# Antibody mutations at the surface of a bacterial YCII-related domain

The surface this antibody Fv covers spans helices, strands and loops of a bacterial YCII-related domain-containing protein. It mixes hydrophobic side chains, small glycines and alanines, and scattered polar groups.

Target sequence: MPQYAAIIYASDVDPTRPEAADLMKDYNEFGEGARAVIRGGAALYPTATATTVRVTGGKGGDLVTSDGPYAETKEALTGFYLLECADLDEAVKVAARIPGAWDGAIEVRPVVDFGQ

Starting antibody: VH: EVQLVESGAEVKKPGASVKVSCKASGYTFTNYEIHWVRQAPGQRLEWMGWIIIASGYAKYSQKFQDRVTITRDTSASTAYMELSSLRSEDTAIYYCARLRDYSYLSLYAFLTFALEYWGQGTLVTVSS VL: QSALTQPASVSGSPGQSITISCTGTSSDVGDYVFVSWFQQHPGKAPKLMLYDNSKRPSGVSSRFSGSKSGNTASLTISGLQAEDEADYYCSSPASDFTLVFGGGTKLTVL

The predicted pose of the binder on its target:
Amino acid sequence: MPQYAAIIYASDVDPTRPEAADLMKDYNEFGEGARAVIRGGAALYPTATATTVRVTGGKGGDLVTSDGPYAETKEALTGFYLLECADLDEAVKVAARIPGAWDGAIEVRPVVDFGQ
Amino acid sequence: EVQLVESGAEVKKPGASVKVSCKASGYTFTNYEIHWVRQAPGQRLEWMGWIIIASGYAKYSQKFQDRVTITRDTSASTAYMELSSLRSEDTAIYYCARLRDYSYLSLYAFLTFALEYWGQGTLVTVSS
Amino acid sequence: QSALTQPASVSGSPGQSITISCTGTSSDVGDYVFVSWFQQHPGKAPKLMLYDNSKRPSGVSSRFSGSKSGNTASLTISGLQAEDEADYYCSSPASDFTLVFGGGTKLTVL
């Protein structure tokens, strides 16, 4: 059965605001409601914790790091799920139930399958 | 079976530094942050900072940021808290702690700061 | 300068119910979204009794319950027992992803 990455783009969460509790509740409900199709996932720490890595000059070149996310945007990569769905239509319907779709966006992409 | 085992008690003089270790077992060390909390005799719990084990990113309490350094050695499954320029007021028990278990289904549960697992505490005594 | 205010002490008799309050300002911890409660016996590390205001970790007695109203979170212990005599602390995250503890409450069982 094919897998799809559901990539979450949203704003960093403020844990002191009531929206944070609503968001966590909504993600828990999504996780329980979609348990049959979820195969993995991860939450990412706030964007301030990110380190961006480059190598200049090609393979074996100079390591360059900078603090913060690759793109400075209001909506950044905050997490993802791996979904096992029959087709893209099913994956899109599941992704629409992810709370990040309501105030941000979910990018759905098929996972490469090398025959297991 | 999550366990956090801290290093033994220390006696230090004012102006010295102390480095407390916290060895983790029973889980994948890089999957969770470690927090450091101290408690002076008869006083409240006082949060010092946390570290994301996987990246080494550390965040400190404003009170301690000039004197505390939190680090880890992922190959030894051990976190460290070093406090410099010690004063008698730094006499305390120093705890490491980890959040309760997450499910990947509970994407933002780490924001709750629910510290379920604690080390046994390390007494640091600062006296002249 | 964030602070969570708890009464210094509370007391009760075996079998009674008692409530411990944890009050902050909106500037300290916002709307009290994720309050945790810890029990600490002398010489021991804190034990998590409640998280997310009212949820119990596995193995914690249903005699421990939590609630919030406005800027005040509450821990209620029903059917008070001698073993409940301990120090109790509340905690909450701050908006800068730091953690704040209350001043602690000594519970005496008479």

At the outset, heavy-chain CDR-H3 lies across target M24, Y27, N28 and the stretch from I38 to A43. The other heavy-chain loops meet target Y45 and T49, while the light chain covers the region from P15 to A21. Numbering is sequential along each chain and follows no antibody scheme.

All structures and binding effects here are computed, not measured in a laboratory. Each candidate is made from, and compared with, the best design so far, called the parent.

## CDR-H3 and the target helix around N28

Heavy-chain S106 hydrogen-bonds to target N28. Is heavy-chain S106→Y predicted to gain or lose affinity relative to the parent?

Result: It is predicted to lose a great deal, and the parent stays. The antibody no longer settles into a reliable position on the target. A tyrosine ring is probably too bulky for a spot so close to the helix.

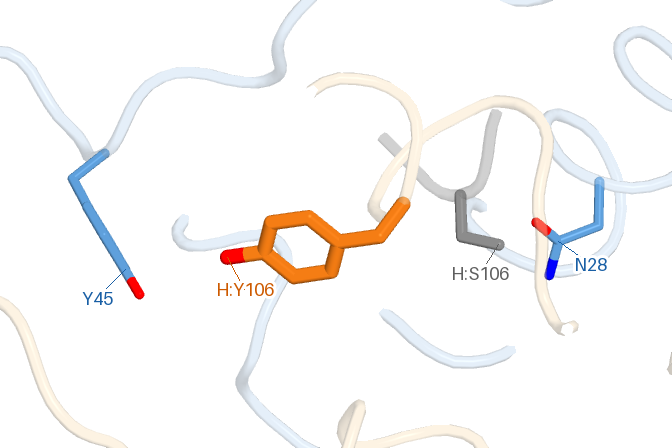
Heavy-chain S106→Y is shown with target N28 and Y45, the old side chain in gray, the new one in orange and the target residues in blue. Only one of the repeated predictions is pictured each time, with dashes for its possible hydrogen bonds; the text goes by what most predictions agree on, which may be fewer bonds.

Beside S106 and its bond to target N28, heavy-chain L105 rests against target G31 and I38. Heavy-chain T112 touches target M24, and light-chain V33 meets target R17, P18 and A21. Is heavy-chain L105→G + S106→G + T112→S with light-chain V33→T predicted to be an improvement?

Result: No, it is a large step backward, with no dependable model of the complex. Adjacent glycines remove side-chain contacts and may make the loop too flexible, though no single mutation can be blamed.

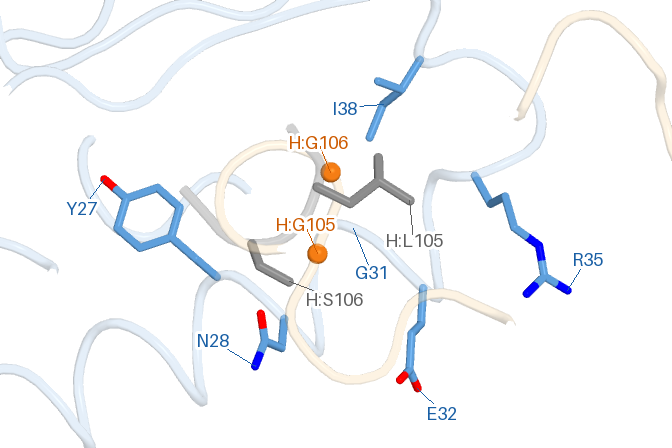
Heavy-chain L105→G + S106→G is shown with target Y27, N28, G31, E32, R35 and I38.

Heavy-chain Y57 touches target T49, Y104 covers target I38, G40 and G41, and L111 meets target V13. Heavy-chain Y108 lies against target V13, L23 and Y27 and hydrogen-bonds to target T78. Would heavy-chain Y57→N + Y104→I + Y108→N + L111→S improve, impair or maintain predicted binding?

Result: It is predicted to impair binding severely, and the antibody's placement becomes uncertain. Losing three aromatic rings and a leucine together presumably strips away too much hydrophobic contact.

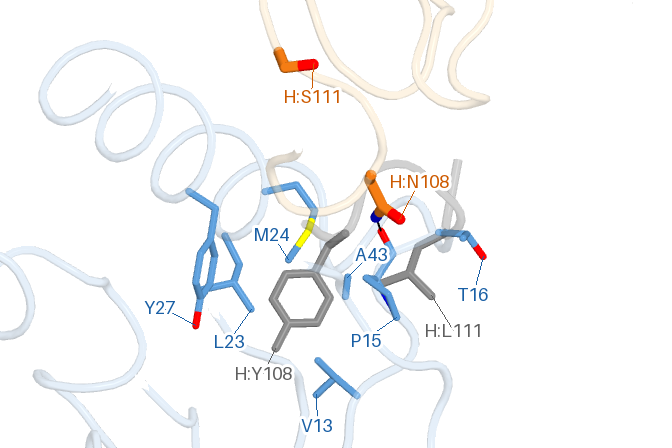
Heavy-chain Y108→N + L111→S is shown with target V13, P15, T16, L23, M24, Y27 and A43.

The parent still has heavy-chain S106, hydrogen-bonded to target N28. Is the antibody improved by heavy-chain S106→N?

Result: It appears so in the prediction, and this candidate becomes the parent. The asparagine packs against target N28 in place of the hydrogen bond, while light-chain D31 loses its salt bridge to target R17 and its contact with P18. These changes do not clearly explain the gain, but an amide may fill the space better than serine without tyrosine's bulk.

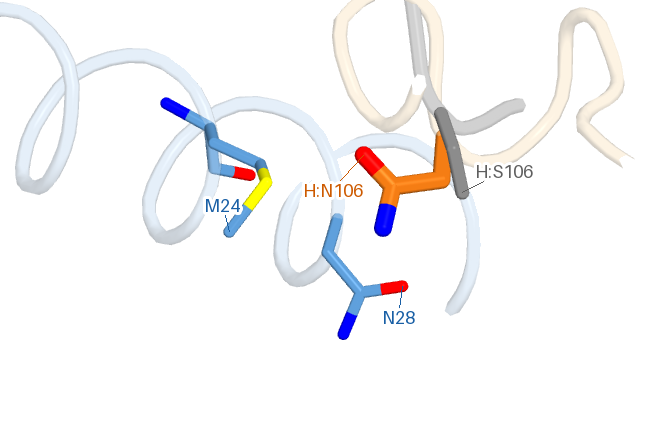
Heavy-chain S106→N is shown with target M24 and N28.

## The target loop at Y45 and P46, and the antibody residues behind the interface

Heavy-chain F110 sits against target A43 and Y45. Does heavy-chain F110→W strengthen predicted binding?

Result: No, it stays about the same, so the parent is kept. Tryptophan keeps target Y45 and trades A43 for P46, seemingly an even exchange. In this model, heavy-chain N106 also hydrogen-bonds to the target M24 backbone.

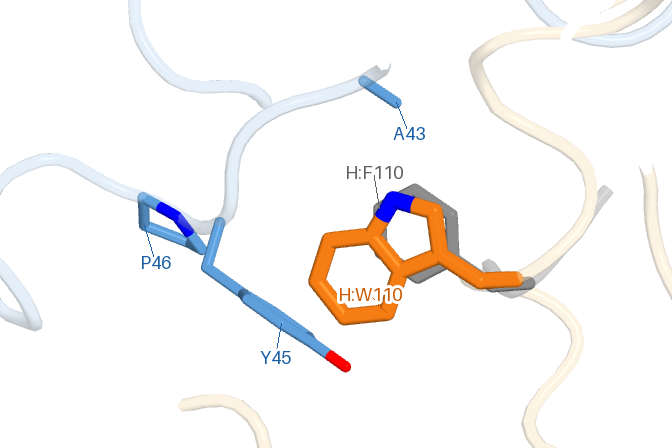
Heavy-chain F110→W is shown with target A43, Y45 and P46.

Heavy-chain L99, at the base of CDR-H3, has no lasting contact with the target. What is the predicted binding consequence of heavy-chain L99→N?

Result: Decline. The parent stays. Asparagine does not reach the target either, and heavy-chain L105 even gains a backbone hydrogen bond to target Y81, so the contacts leave the loss unexplained.

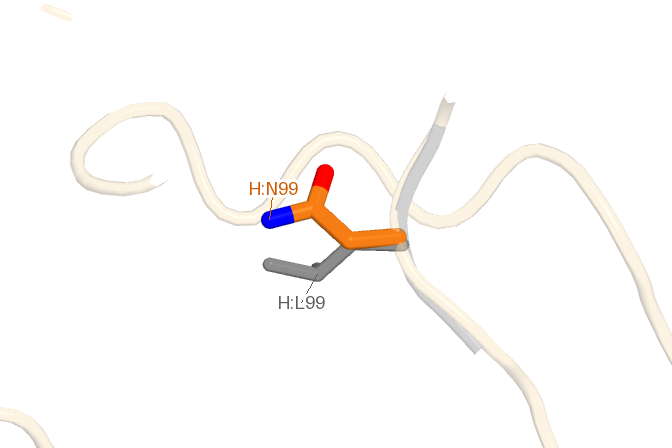
Heavy-chain L99→N is shown with no target residue close enough to be drawn.

Light-chain F97 touches target V13, P15 and P46, and heavy-chain F110 touches target A43 and Y45. Heavy-chain A58 and light-chain N53 make no steady contact. Does heavy-chain A58→T + F110→W with light-chain N53→V + F97→Y gain or lose predicted affinity?

Result: It is predicted to gain, and all four mutations pass into the new parent. Light-chain Y97 keeps target P15 and P46 and adds a hydrogen bond to the target V13 backbone. Heavy-chain W110 again meets target Y45 and P46, while the other two new residues stay off the target. Since the tryptophan alone is neutral, the tyrosine hydroxyl is a plausible contributor, but it is not tested separately.

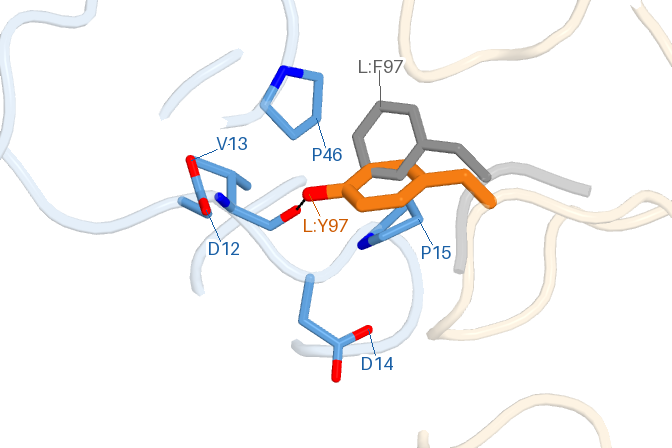
Light-chain F97→Y is shown with target D12, V13, D14, P15 and P46.

## The target strands around I38, A43 and Y81

Heavy-chain L107 nestles among target Y27, A43 and Y81. Heavy-chain L105 touches target I38 and makes a backbone hydrogen bond to target Y81, while Y57 meets target T49 and A109 grazes target M24. Is heavy-chain Y57→M + L105→V + L107→R + A109→D predicted to improve on the parent?

Result: No, it is a large step backward. Heavy-chain R107 touches target A43 and T78 but gives up Y27 and Y81, and V105 loses the backbone bond. Heavy-chain M57 keeps target T49, and D109 only brushes target N28. Placing two charges in or beside a hydrophobic patch is a likely cost.

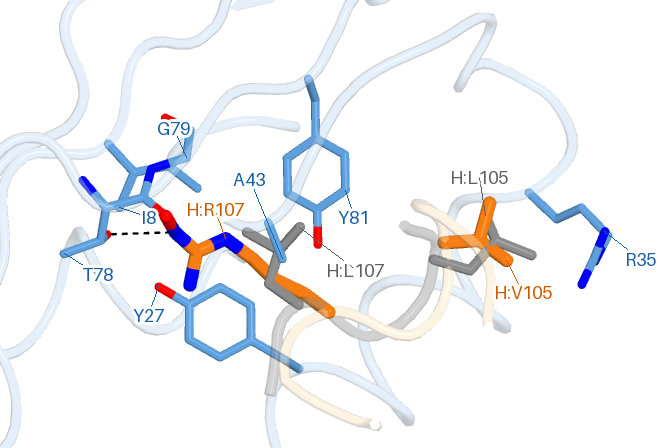
Heavy-chain L107→R + L105→V is shown with target I8, Y27, R35, A43, T78, G79 and Y81.

Heavy-chain L105 retains its contacts with target I38 and Y81, whereas heavy-chain L99 and E116 and light-chain T98 have no steady target partner. Would heavy-chain L99→N + L105→V + E116→K with light-chain T98→K improve, impair or maintain predicted binding?

Result: It is predicted to improve binding, and this candidate becomes the parent. Heavy-chain V105 shifts to target G31 and keeps the backbone bond, and heavy-chain Y104 gains contact with target Y81. The other three new residues remain off the target, so loop shape or overall charge may matter. Heavy-chain L99→N is unfavorable alone, which suggests that its effect depends on context or is outweighed here.

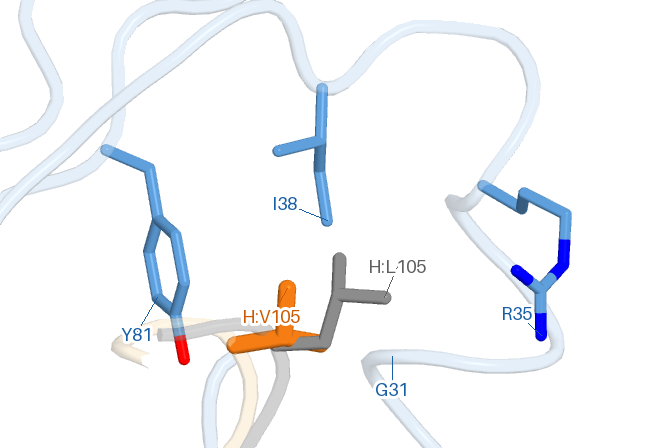
Heavy-chain L105→V is shown with target G31, R35, I38 and Y81.

Heavy-chain Y104 now spans target I38, G40, G41, A42 and Y81, and Y57 touches target A48 and T49. Light-chain S95 grazes target T16, while Y97 bonds to the target V13 backbone and touches P15 and P46. Is the antibody improved by heavy-chain Y57→R + Y104→L with light-chain S95→T + Y97→F?

Result: It appears not; predicted binding worsens sharply. Heavy-chain R57 forms new hydrogen bonds and a salt bridge to target D67, and light-chain T95 changes little. However, heavy-chain L104 misses target A42 and Y81, heavy-chain V105 loses its backbone bond, and light-chain F97 cannot bond to target V13. Polar gains at the rim apparently fail to repay these losses.

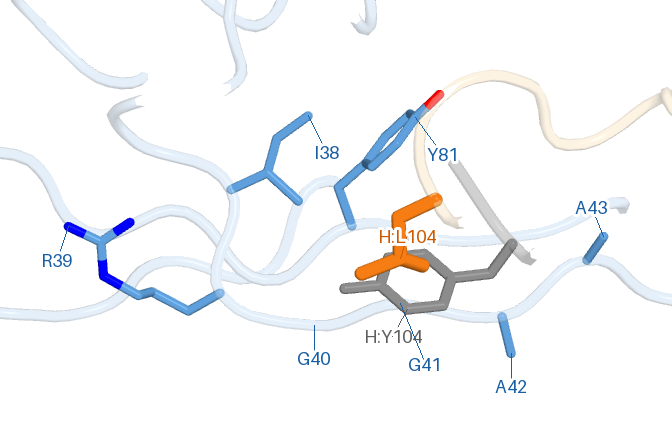
Heavy-chain Y104→L is shown with target I38, R39, G40, G41, A42, A43 and Y81.

## The target loop from V13 to R17 and its neighbors

Light-chain Y97 holds target V13, P15 and P46, and V33 touches target T16 and R17. Heavy-chain N106 hydrogen-bonds to target N28 and the M24 backbone and rests on Y27, while W110 covers target Y45 and P46. Does heavy-chain N106→G + W110→P with light-chain V33→N + Y97→F strengthen predicted binding?

Result: No, predicted binding gets much weaker, and no trustworthy bound arrangement emerges. The mutations remove hydrogen-bonding groups and a large ring, and glycine and proline may also reshape CDR-H3.

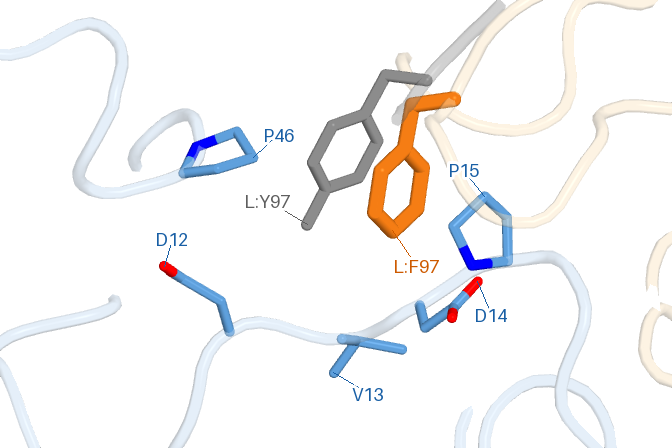
Light-chain Y97→F, laid onto the parent's pose, is shown with target D12, V13, D14, P15 and P46.

Heavy-chain L111 touches target V13 and P15, both also partners of light-chain Y97. Light-chain V29 grazes target T16, and A94 grazes target P15 and T16. What is the predicted consequence of heavy-chain L111→F with light-chain V29→F + A94→M + Y97→I?

Result: Decline, and a steep one. Heavy-chain F111 adds target A20, but light-chain I97 keeps only target P15, and the larger light-chain F29 and M94 gain nothing. Light-chain D31 also loses its backbone bond to target T16. The missing tyrosine and crowding near this loop may both contribute.

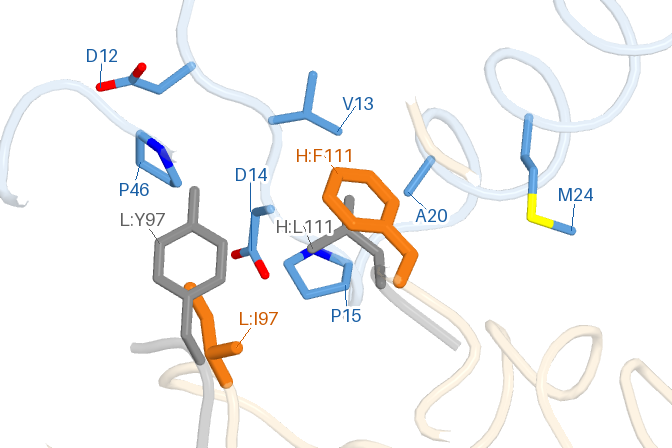
Light-chain Y97→I and heavy-chain L111→F are shown with target D12, V13, D14, P15, A20, M24 and P46.

Light-chain D31 has a backbone bond to target T16, a salt bridge to R17 and contact with P18. Heavy-chain Y104 covers target I38, G40 to A42 and Y81, while L111 meets target V13 and P15, and T112 meets target M24. Does heavy-chain Y104→S + L111→Y + T112→L with light-chain D31→L gain or lose predicted affinity?

Result: It is predicted to lose heavily, and the complex cannot be modelled with confidence. Serine cannot cover the surface that tyrosine does, which is one plausible cause among the four mutations.

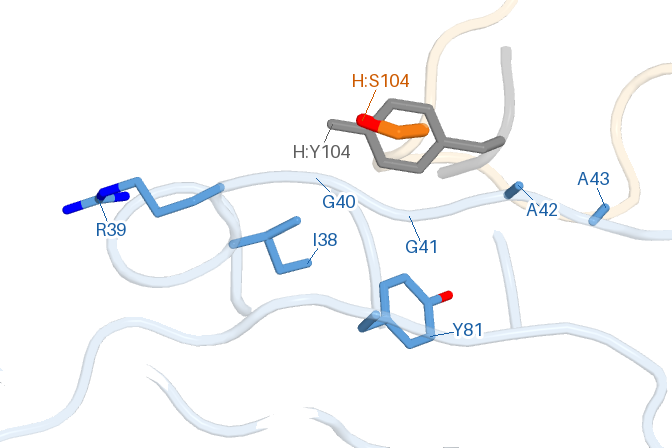
Heavy-chain Y104→S is shown with target I38, R39, G40, G41, A42, A43 and Y81.

Light-chain D31 engages target T16, R17 and P18, and its neighbor G30 brushes target T16. Heavy-chain V105 contacts target G31 and Y81, and T112 contacts target M24. Is heavy-chain V105→L + T112→S with light-chain G30→K + D31→Y a predicted improvement?

Result: No, it is roughly equal, and the parent stays. Heavy-chain L105 returns to target I38 with its backbone bond intact, and S112 only skims target M24. Light-chain K30 makes no steady contact, and Y31 keeps just target P18. The salt bridge therefore seems dispensable, at least in this combination.

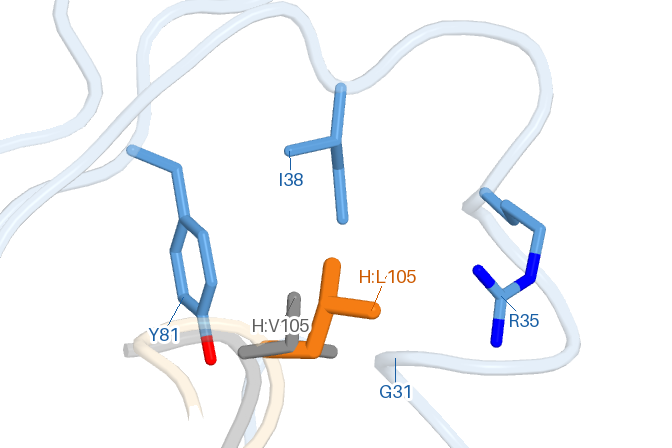
Heavy-chain V105→L is shown with target G31, R35, I38 and Y81.

## Contacts across the face of the target

Heavy-chain Y57 rests on target A48 and T49, Y104 on the target strand around G40, and N106 on target M24, Y27 and N28. Light-chain D31 engages target T16 to P18. Would heavy-chain Y57→E + Y104→N + N106→Q with light-chain D31→W improve, impair or maintain predicted binding?

Result: It is predicted to impair binding greatly, leaving no convincing placement on the target. Two rings give way to polar side chains, and glutamine may be too long to reproduce the asparagine's hydrogen bonds.

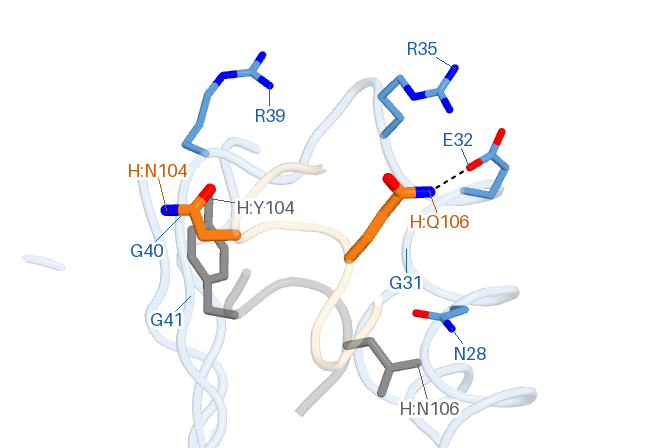
Heavy-chain Y104→N + N106→Q is shown with target N28, G31, E32, R35, R39, G40 and G41.

Heavy-chain Y57 touches target A48 and T49, V105 contacts target G31 and Y81, and T112 touches target M24. Light-chain V33 lies against target T16 and R17. Is the antibody improved by heavy-chain Y57→F + V105→G + T112→S with light-chain V33→N?

Result: It appears not; predicted binding worsens. Heavy-chain F57 keeps both contacts, and light-chain N33 bonds to the backbone of target P15 and R17. Heavy-chain G105 retains its backbone bond but loses target G31, and S112 loosens from target M24. The reduced packing may outweigh the new bonds.

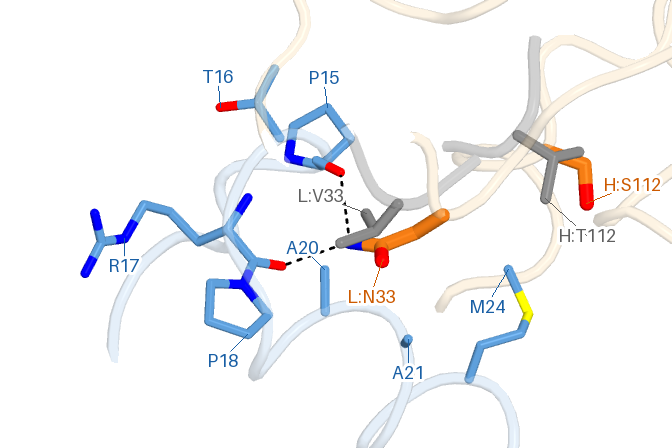
Light-chain V33→N and heavy-chain T112→S are shown with target P15, T16, R17, P18, A20, A21 and M24.

## What this target wants from a binder

The best design carries heavy-chain A58→T + L99→N + L105→V + S106→N + F110→W + E116→K and light-chain N53→V + F97→Y + T98→K. It is predicted to bind far better than the starting antibody, with a confidently modelled interface.

Its sequence: VH: EVQLVESGAEVKKPGASVKVSCKASGYTFTNYEIHWVRQAPGQRLEWMGWIIIASGYTKYSQKFQDRVTITRDTSASTAYMELSSLRSEDTAIYYCARNRDYSYVNLYAWLTFALKYWGQGTLVTVSS VL: QSALTQPASVSGSPGQSITISCTGTSSDVGDYVFVSWFQQHPGKAPKLMLYDVSKRPSGVSSRFSGSKSGNTASLTISGLQAEDEADYYCSSPASDYKLVFGGGTKLTVL

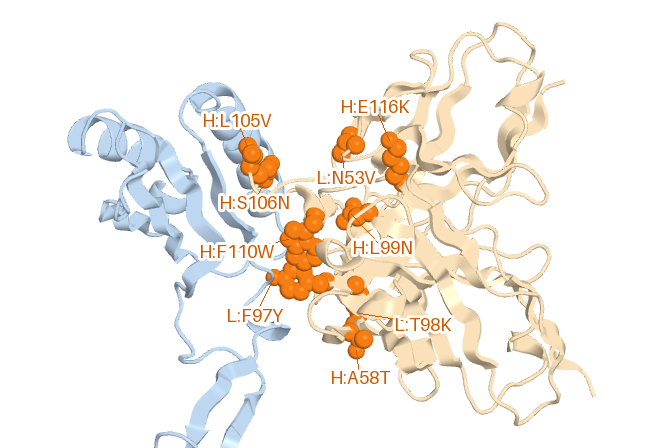
The whole final complex is shown with the target in pale blue, the antibody in pale orange and the side chains that differ from the start as orange spheres.

The predictions favor a largely hydrophobic CDR-H3 with a few well-placed hydrogen bonds. The clearest evidence is at heavy-chain 106, where asparagine beats serine and, in the best design, bonds to target N28 and the M24 backbone.

The other preferences rest mostly on grouped mutations and are less certain. Heavy-chain Y104 covers the glycine-rich target strand, and every candidate replacing it fares far worse. Heavy-chain L107, Y108 and L111 supply hydrophobic cover for target I8, V13, P15, L23, Y27 and A43. Valine or leucine suits heavy-chain 105, and phenylalanine or tryptophan suits heavy-chain 110, against target Y45. Tyrosine is favored at light-chain 97, where it can pack against the target prolines and bond to the V13 backbone. Heavy-chain E33 and Y102 hydrogen-bond to target Y45, and light-chain F34 packs against target M24, though none of these is varied.

The predictions argue against a bulky ring at heavy-chain 106, glycine or proline at CDR-H3 contact positions, charge at heavy-chain 107, and shrinking the aromatic anchors. Extra polar contacts at the rim do not appear to make up for lost packing in the center.